Antibody Fv variants against a colicin immunity protein

The binder covers a patch of a gammaproteobacterial colicin immunity protein made of beta strands, a neighbouring helix and the loops beside them. The patch offers exposed backbone, several glycines, a few aromatic rings and many acidic side chains. The binder is an antibody Fv, and each design is compared with the template, the best variant so far. Every structure and outcome here is a computational prediction, not a measurement.

Target sequence: MDEQLFYEKIGQLLIDAGPSDAKKIIARAELFAEGDGGSYEFDYFNKAGDLNWFDPDGRAVGDLTELLVQLRSHFVMNGLCAGEKAWSGCVVTLDVENIKINIEFKYDN

Starting heavy and light chains: VH: QVQLVESGGGVVRPGRSLRLSCAASGFTFGILDMNWVRQAPGKGLEWVAYIERLSDNTYYRDSVKGRFTISRDDSKNTLYLQMNSLRTEDTAVYYCARNLGFITRRRPYHHGLGVWGLGTTVTVSS VL: DIVMTQSPLSLSVTPGEPASISCRSSQSLVDSNGQTYLDWYLQKPGHSPQLLIYLVSKRYSGVPDRFSGSGSGTEYTLKISRVEAEDVGVYYCMQSLEFPYTFGQGTKLEIK

This is the structural model for those sequences.
């Protein structure tokens, strides 16, 4: 799967799982080394610009974990990681109105 | 490396007590749910007890309720099983096991048992 | 309690041949979010159990792709497309939908 396709799937997942009045969604993820789960925080800005948090349903969290684990595996298999270790987490920022996604990867030392 | 190591098993007579320990390493212990699972000689797997992260809730199989107590010390990354009033049918290898999990602000979603210890043997005989 | 029933209880397979193990639950394993809490475990001789498949069909980290899971509702299947010598052991299904968690009786897989 091409990296851009991962970003598109993650973006659509967050749109579908997020509050209907979200203008911007932020997902902060820390993946377990085993790839069997992770720790998540979800925030959004509503149309009025107020910052709030949300938890999506469990299916969406599970699906996001699978996409992120697959993306991490894609990085490893294609030599895209910074150094010898795969990234341990990420911050996904989604502009809902413009369907623009950014993913900032976090590496453990 | 993610690891669970049990200790505290032994040979005791019926009616006595044992305390099992499970030392955890390689992951953030305090945010994950934990279990004890046992296996009698030549028998299948049997779930025994469960404790939520932060010790919020505990659950037990009926045959051990009132006799066994699961607990955790998150500062020591250690899971415990206090086994009182032991019976011969409690004879088994005891495994600690960690749930899989997707953790959000409200609660973890738990699934199967992704990480297992090596087991410790408890023998209750007269 | 949810009763988990495996079949067969014993299976002898020629290396390279497929194997299939069935698991039936006494009630649906689907939660209110549509997730299905059915796992498969392998216990190799002399070892601790290890997770193979969770959420019906998702392979745990490091599990070869010759293992696959399927099913819905109350009927579940573990398939091994080509059995290898290292696949010998006892296979268990387990539900983690509600307490107490319950295992099937186990299926012993041997090489013929």
């Amino acid at each position: 799967m091409d990296e851009q396709l991962f970003y598109e799937k993650i973006g659509q997942l967050l749109i579908d799982a997020g509050p209907s009045d979200a203008k911007k969604i932020i997902a902060r993820a820390e993946l377990f080394a085993e790839g069997d789960g992770g720790s998540y925080e979800f925030d959004y800005f509503n149309k009025a610009g107020d910052l709030n948090w949300f938890d999506p349903d469990g299916r969406a969290v599970g699906d996001l974990t699978e996409l992120l684990v697959q993306l991490r595996s894609h990085f490893v298999m294609n030599g895209l990681c910074a150094g010898e270790k795969a990234w341990s987490g990420c911050v996904v920022t989604l502009d809902v109105e413009n369907i623009k996604i950014n993913i900032e990867f976090k590496y453990d030392n | 490396q993610v690891q669970l190591v049990e200790s505290g098993g032994g040979v005791v007579r019926p009616g006595r007590s044992l305390r099992l320990s499970c030392a955890a390493s390689g992951f953030t212990f305090g945010i994950l749910d934990m279990n004890w699972v046992r296996q009698a000689p030549g028998k299948g797997l049997e779930w025994v007890a469960y404790i939520e992260r932060l010790s919020d809730n505990t659950y037990y199989r009926d045959s051990v309720k009132g006799r066994f107590t699961i607990s955790r010390d998150d500062s020591k990354n250690t899971l415990y099983l206090q086994m009182n009033s032991l019976r011969t049918e409690d004879t088994a290898v005891y495994y600690c096991a960690r749930n899989l999990g997707f953790i959000t602000r409200r609660r973890p979603y738990h699934h199967g048992l992704g990480v297992w210890g090596l087991g410790t043997t408890v023998t209750v005989s007269s | 309690d949810i009763v988990m029933t495996q079949s067969p209880l014993s299976l002898s397979v020629t290396p390279g041949e497929p194997a299939s193990i069935s698991c039936r639950s006494s009630q649906s394993l689907v939660d209110s979010n549509g997730q299905t809490y059915l796992d498969w475990y392998l216990q190799k001789p002399g070892h601790s159990p290890q997770l193979l498949i969770y959420l019906v069909s998702k392979r745990y980290s490091g599990v070869p792709d010759r293992f696959s899971g399927s099913g819905s509702g109350t009927e579940y299947t573990l398939k091994i497309s080509r059995v290898e010598a290292e696949d010998v052991g006892v296979y268990y299904c387990m539900q983690s939908l509600e307490f107490p968690y319950t295992f099937g009786q186990g299926t012993k897989l041997e090489i013929k």

Numbering runs sequentially along each chain and follows no antibody scheme. Binder residues are marked heavy or light. At the start, heavy CDR-H3 pairs its backbone with target Gly38 and Tyr40 and reaches across to the helix, while CDR-H1 and CDR-L2 make contacts alongside it.

The first design is heavy R105K, in CDR-H3. Heavy Arg105 lies against target Glu41 and Trp53, forms salt bridges with Glu41 and Asp43, and hydrogen-bonds to the backbone of Phe42, although it also sits near the like charge of target Arg28. The mutation is disfavored by the calculation, and arginine stays. The lysine variant cannot be placed reliably on the target, so its contacts are unknown. Lysine keeps the charge, which suggests that the site also uses the flat shape and multiple hydrogen-bond donors of arginine's guanidinium group.

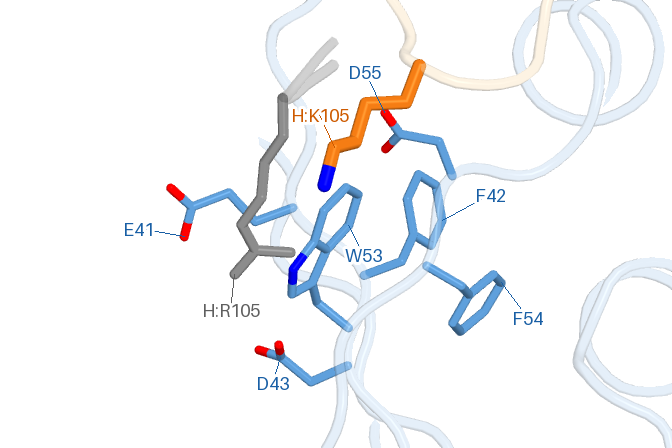
Heavy R105K is overlaid on the template's pose near target Glu41, Phe42, Asp43 and Trp53, with the old side chain gray, the new one orange and target residues blue. Here and below, any dashes link polar atoms that lie close in one sampled model; the text counts only contacts that most of the models share.

Heavy L32R changes a CDR-H1 leucine that rests on Phe32 in a target loop. Predicted affinity increases greatly, and this design becomes the template. The arginine keeps the contact with the ring and adds a salt bridge to target Asp36. Nearby, heavy Ile31 meets target Phe32, and heavy Gly101 gains a backbone hydrogen bond to target Asp36. Heavy Phe102 trades target Gly37 and Thr65 for Tyr40, and heavy Ile103 leaves target Ser39. Arginine probably suits this loop because its long stem can do the leucine's packing while its tip reaches an acid.

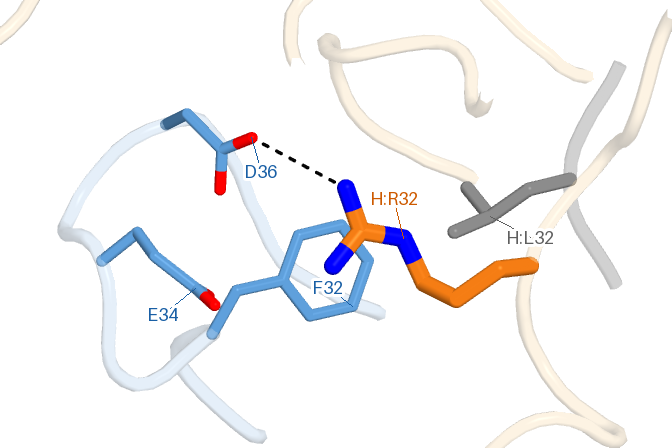
Heavy L32R is shown with target Phe32, Glu34 and Asp36.

Heavy I103T alters a CDR-H3 residue whose backbone hydrogen-bonds to the backbone of target Gly38 and Tyr40. By the model, the threonine variant is more likely to bind, and it is carried forward. The same hydrogen bonds persist, so the contacts do not explain the gain. One possibility is that threonine keeps the beta branching that favors an extended backbone while fitting more easily beside target Ser39, being smaller and polar.

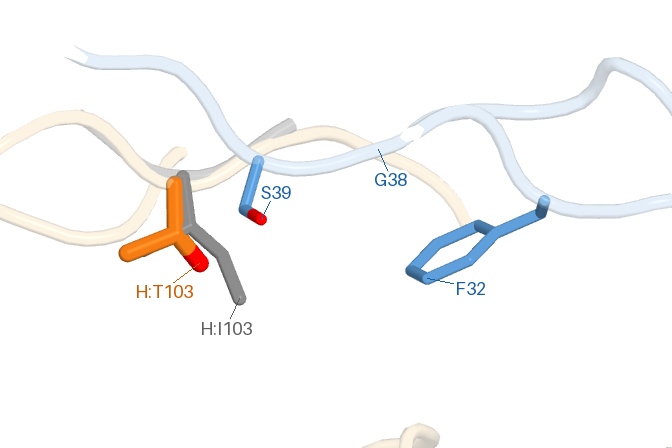
Heavy I103T appears beside target Phe32, Gly38 and Ser39.

In CDR-L1, light Q35T replaces a glutamine that leans on Arg59 of the target helix. The design is inferior by the score and is set aside. Threonine only grazes that arginine, so it is probably too short to span the gap.

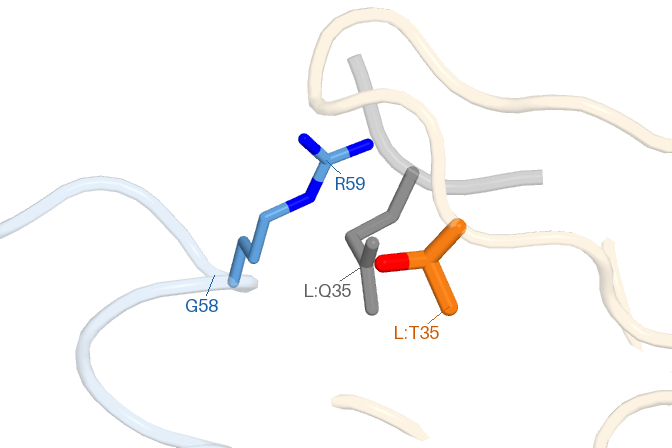
Light Q35T is shown with target Gly58 and Arg59.

Heavy R32G removes a side chain that, in the current template, lies on target Phe32 and forms salt bridges with both Glu34 and Asp36. Predicted affinity decreases sharply, and the template keeps its arginine. Glycine makes no lasting contact with the target. Heavy Ile31 picks up target Glu30 and Ser39, and heavy Arg53 hydrogen-bonds to that serine, but light Lys58 loses its salt bridge to target Glu66. Changes on both chains suggest that the Fv shifts when its hold on this loop is loosened.

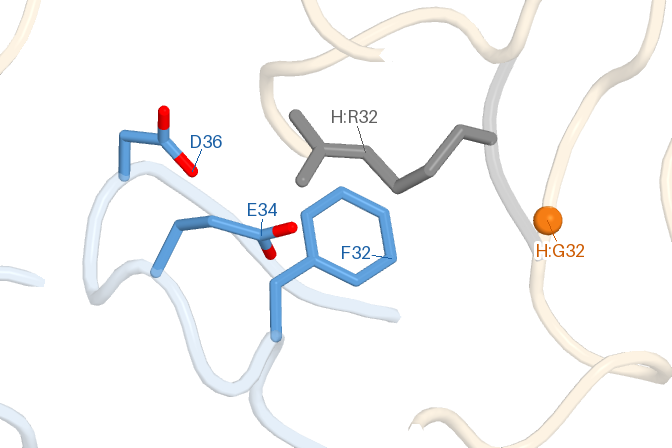
Heavy R32G is drawn against target Phe32, Glu34 and Asp36.

Light N33L puts leucine in place of a CDR-L1 asparagine that just brushes target Asp57 and Gly58. The calculation disfavors it, so it is not kept. Leucine packs against target Asp57, and its backbone hydrogen-bonds to target Arg59. These added contacts do not account for the decline, though a hydrophobic group may be costly beside charged residues that prefer water.

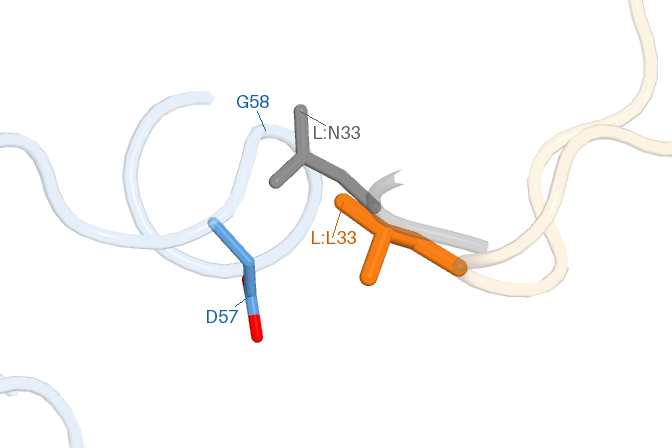
Light N33L is shown next to target Asp57 and Gly58.

Light G34E adds an acidic side chain at the adjacent glycine, which has only a glancing contact with target Arg59. Predicted affinity is essentially unchanged, and the template stays as it is. Glutamate also hardly meets the arginine and forms no salt bridge with it. It may remain mostly in solvent, where a nearby opposite charge would contribute little.

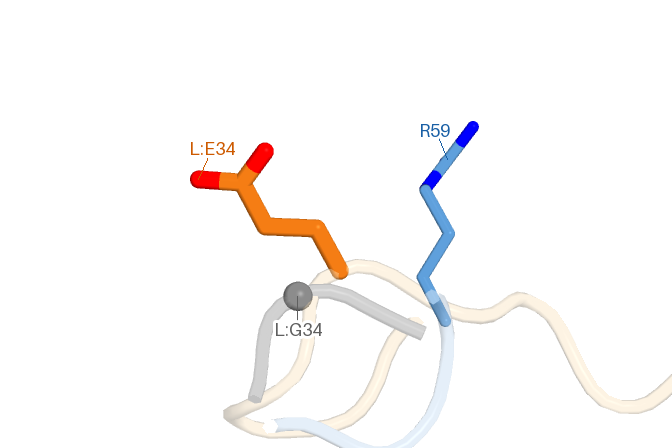
Light G34E is shown with target Arg59.

Light K58N changes the CDR-L2 lysine that forms a salt bridge with Glu66 on the target helix. This design is far less likely to bind, by the model, and lysine is retained. Asparagine finds no stable partner on the target. Shorter and neutral, it presumably lacks both the reach and the charge to engage the glutamate.

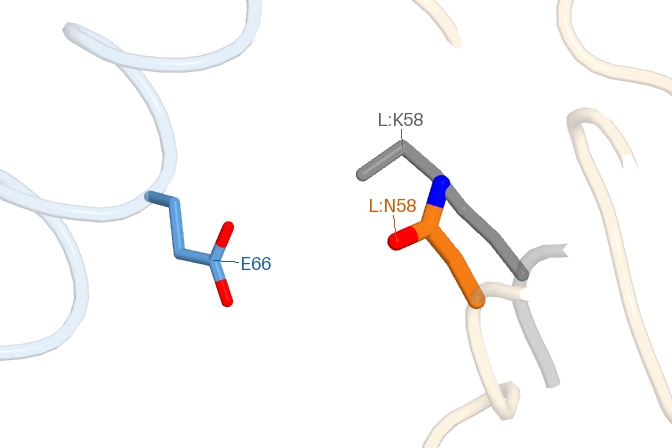
Light K58N is shown with target Glu66.

Heavy G101Q gives a side chain to the CDR-H3 glycine whose backbone pairs with that of target Asp36 and Gly38. It is strongly disfavored by the calculation and is dropped. Glutamine keeps those hydrogen bonds and touches target Phe32, but its neighbours rearrange. Heavy Phe102 leaves target Tyr40, Gly58 and Gly62 for Gly37 and Thr65, and heavy Thr103 meets target Ser39. The likely reading is that glycine lets the loop sit close to the strand, whereas a side chain here unseats the adjacent ring.

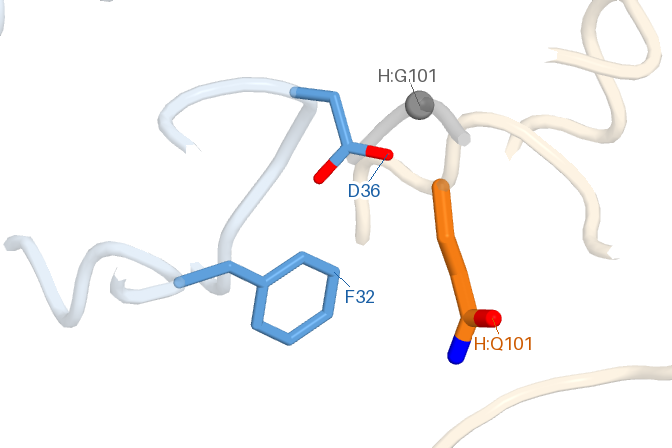
Heavy G101Q appears with target Phe32 and Asp36.

Heavy Y109S replaces a CDR-H3 tyrosine that lies over target Gly58. The result is far inferior by the score, and tyrosine stays. The model gives no dependable arrangement for this complex, so any explanation is tentative. A glycine leaves the helix backbone open to a broad ring, and serine may be too small to cover it or to support the shape of CDR-H3.

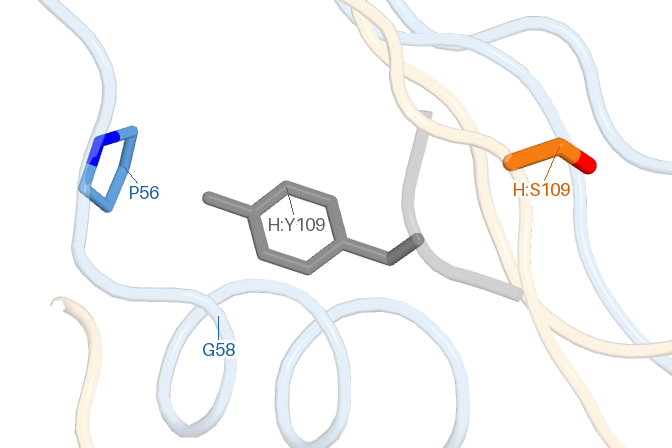
Heavy Y109S is overlaid on the template's pose near target Pro56 and Gly58.

Heavy I31V trims a carbon from a CDR-H1 isoleucine that touches target Phe32. The calculation rates the two about equally, and the template keeps isoleucine. Valine reaches the same ring, so the extra carbon appears to matter little.

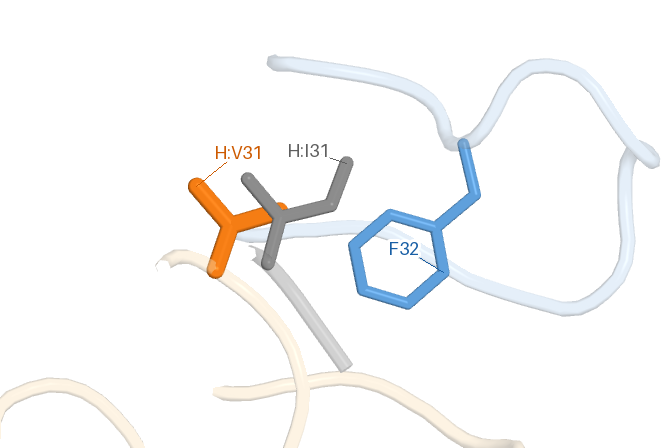
Heavy I31V is shown with target Phe32.

Heavy R32L restores the starting leucine in place of the arginine that contacts target Phe32, Glu34 and Asp36. Predicted affinity decreases greatly, and the reversion is not adopted. Leucine still rests on target Phe32, but the salt bridges at this position vanish, and heavy Arg98 also loses its bridge to target Glu34. Because the ring contact survives, the comparison points to charge pairing as arginine's main advantage.

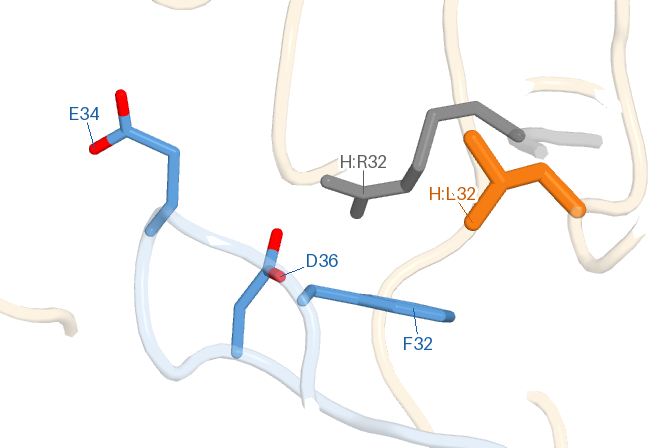
Heavy R32L is drawn beside target Phe32, Glu34 and Asp36.

Heavy F102W enlarges the CDR-H3 ring that sits between target Tyr40 on the strand and Gly58, Val61 and Gly62 on the helix. The model finds this design less likely to bind, so phenylalanine remains. Tryptophan loses target Gly58 and keeps the other contacts. The larger ring probably cannot settle into this space at the same angle.

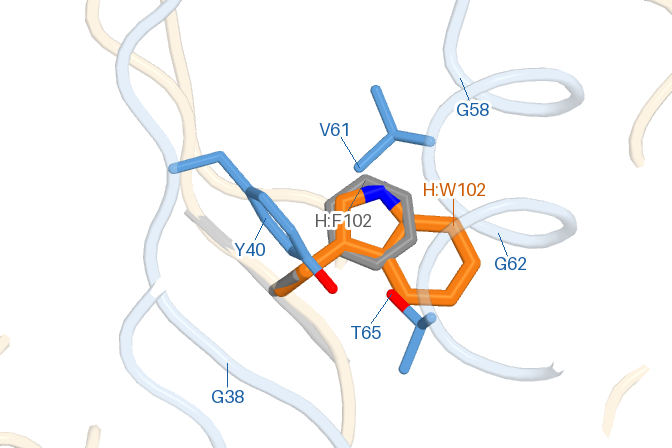
Heavy F102W is shown among target Tyr40, Gly58, Val61 and Gly62.

Heavy T103D places a charge on the residue that pairs with the backbone of target Gly38 and Tyr40. The calculation disfavors it heavily, and threonine is kept. The backbone bonds remain and light Asn33 gains a contact with target Gly58, so the contacts alone do not explain the loss. Unlike isoleucine and threonine, aspartate lacks beta branching and is a poor strand former. Its charge may also be repelled by this acidic face.

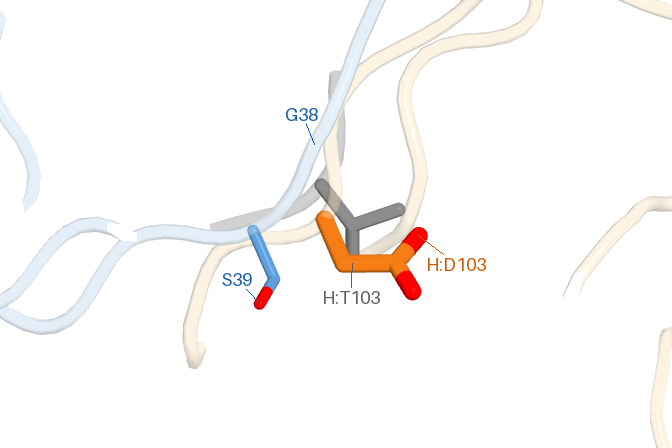
Heavy T103D appears next to target Gly38 and Ser39.

Light N33D swaps the asparagine that skims target Asp57 and Gly58 for an acid of similar size. The design is superior by the score and becomes the template. Aspartate packs against target Gly58. Its charge may suit the start of the helix and the nearby target Arg59, an attraction that neither asparagine nor leucine offers, although no salt bridge appears in the model.

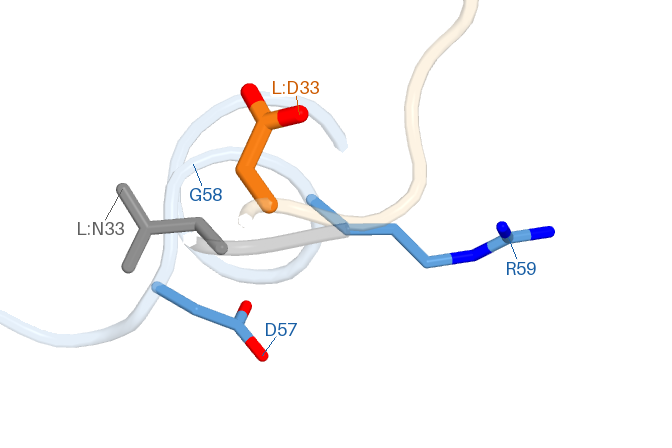
Light N33D is shown with target Asp57, Gly58 and Arg59.

Heavy T104Y replaces a CDR-H3 threonine that hydrogen-bonds to target Asp55 and packs against both Asp55 and Val61. Predicted affinity decreases steeply, leaving the template unchanged. Tyrosine still touches both, adds target Tyr40 and hydrogen-bonds to the backbone of target Pro56. However, the threonine's hydrogen bond to target Asp55 is gone, as is the one from the backbone of heavy Arg106. The bulky ring seems to disrupt a polar network that the extra packing cannot replace.

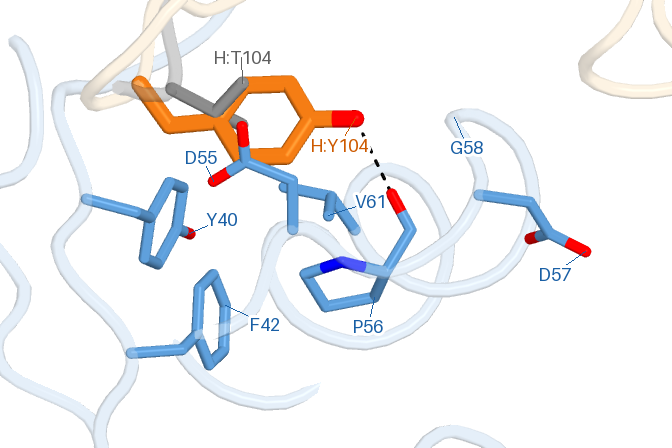
Heavy T104Y is drawn with target Tyr40, Asp55, Pro56 and Val61.

Heavy R32W substitutes a large aromatic side chain for the arginine that lies on target Phe32 and pairs with Glu34 and Asp36. By the model, the variant is much less likely to bind, and it is not carried forward. Tryptophan contacts target Phe32 and Gly37 but makes no salt bridges. Heavy Thr103 gains a hydrogen bond to target Ser39, while heavy Val2 and Arg98 lose target Glu34 and light Asp33 loses target Gly58. Glycine, leucine and tryptophan all fall well short of arginine, which suggests that bulk cannot stand in for positive charge here.

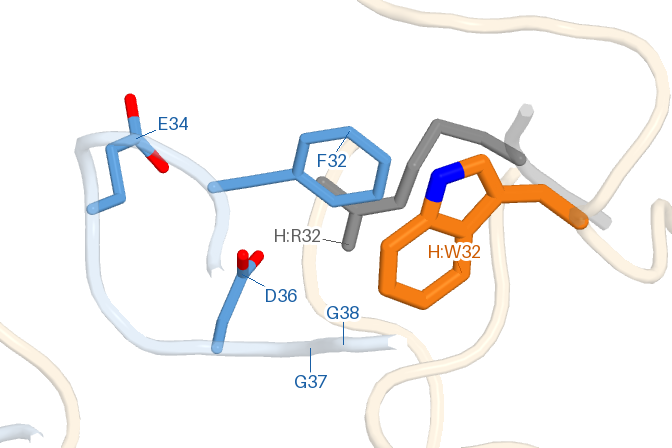
Heavy R32W is shown with target Phe32, Glu34, Asp36 and Gly37.

The best design overall carries heavy L32R, heavy I103T and light N33D. Its predicted affinity is far higher than that of the start, and its interface is modelled with confidence.

Final heavy and light chains: VH: QVQLVESGGGVVRPGRSLRLSCAASGFTFGIRDMNWVRQAPGKGLEWVAYIERLSDNTYYRDSVKGRFTISRDDSKNTLYLQMNSLRTEDTAVYYCARNLGFTTRRRPYHHGLGVWGLGTTVTVSS VL: DIVMTQSPLSLSVTPGEPASISCRSSQSLVDSDGQTYLDWYLQKPGHSPQLLIYLVSKRYSGVPDRFSGSGSGTEYTLKISRVEAEDVGVYYCMQSLEFPYTFGQGTKLEIK

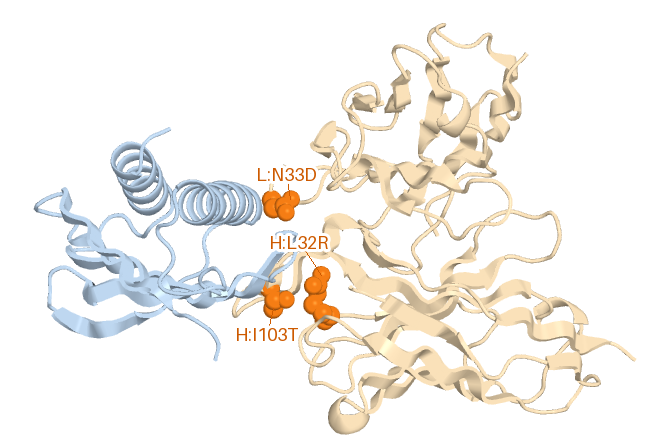
The whole final complex is shown with the target pale blue, the binder pale orange and the side chains that differ from the start as orange spheres.

The predictions favor a binder that lays CDR-H3 along the target backbone at Asp36, Gly38 and Tyr40. That stretch does best with glycine at heavy 101, phenylalanine between strand and helix at heavy 102, a small, neutral, beta-branched residue at heavy 103, and threonine at heavy 104 to hydrogen-bond with target Asp55. Heavy Tyr109 supplies a ring over target Gly58.

Around this core, the predictions favor long, positive side chains facing the target's acids: heavy Arg32 at Glu34 and Asp36, heavy Arg105 at Glu41 and Asp43, and light Lys58 at Glu66. Near target Gly58 and Arg59, they prefer aspartate at light 33 and the reach of glutamine at light 35. Valine at heavy 31 and glutamate at light 34 are tolerated without benefit. The calculations argue against removing the charge at heavy 32 or light 58, using lysine at heavy 105, adding bulk at heavy 101, 102 or 104, shrinking heavy 109, and placing an acid at heavy 103 or a hydrophobic side chain at light 33.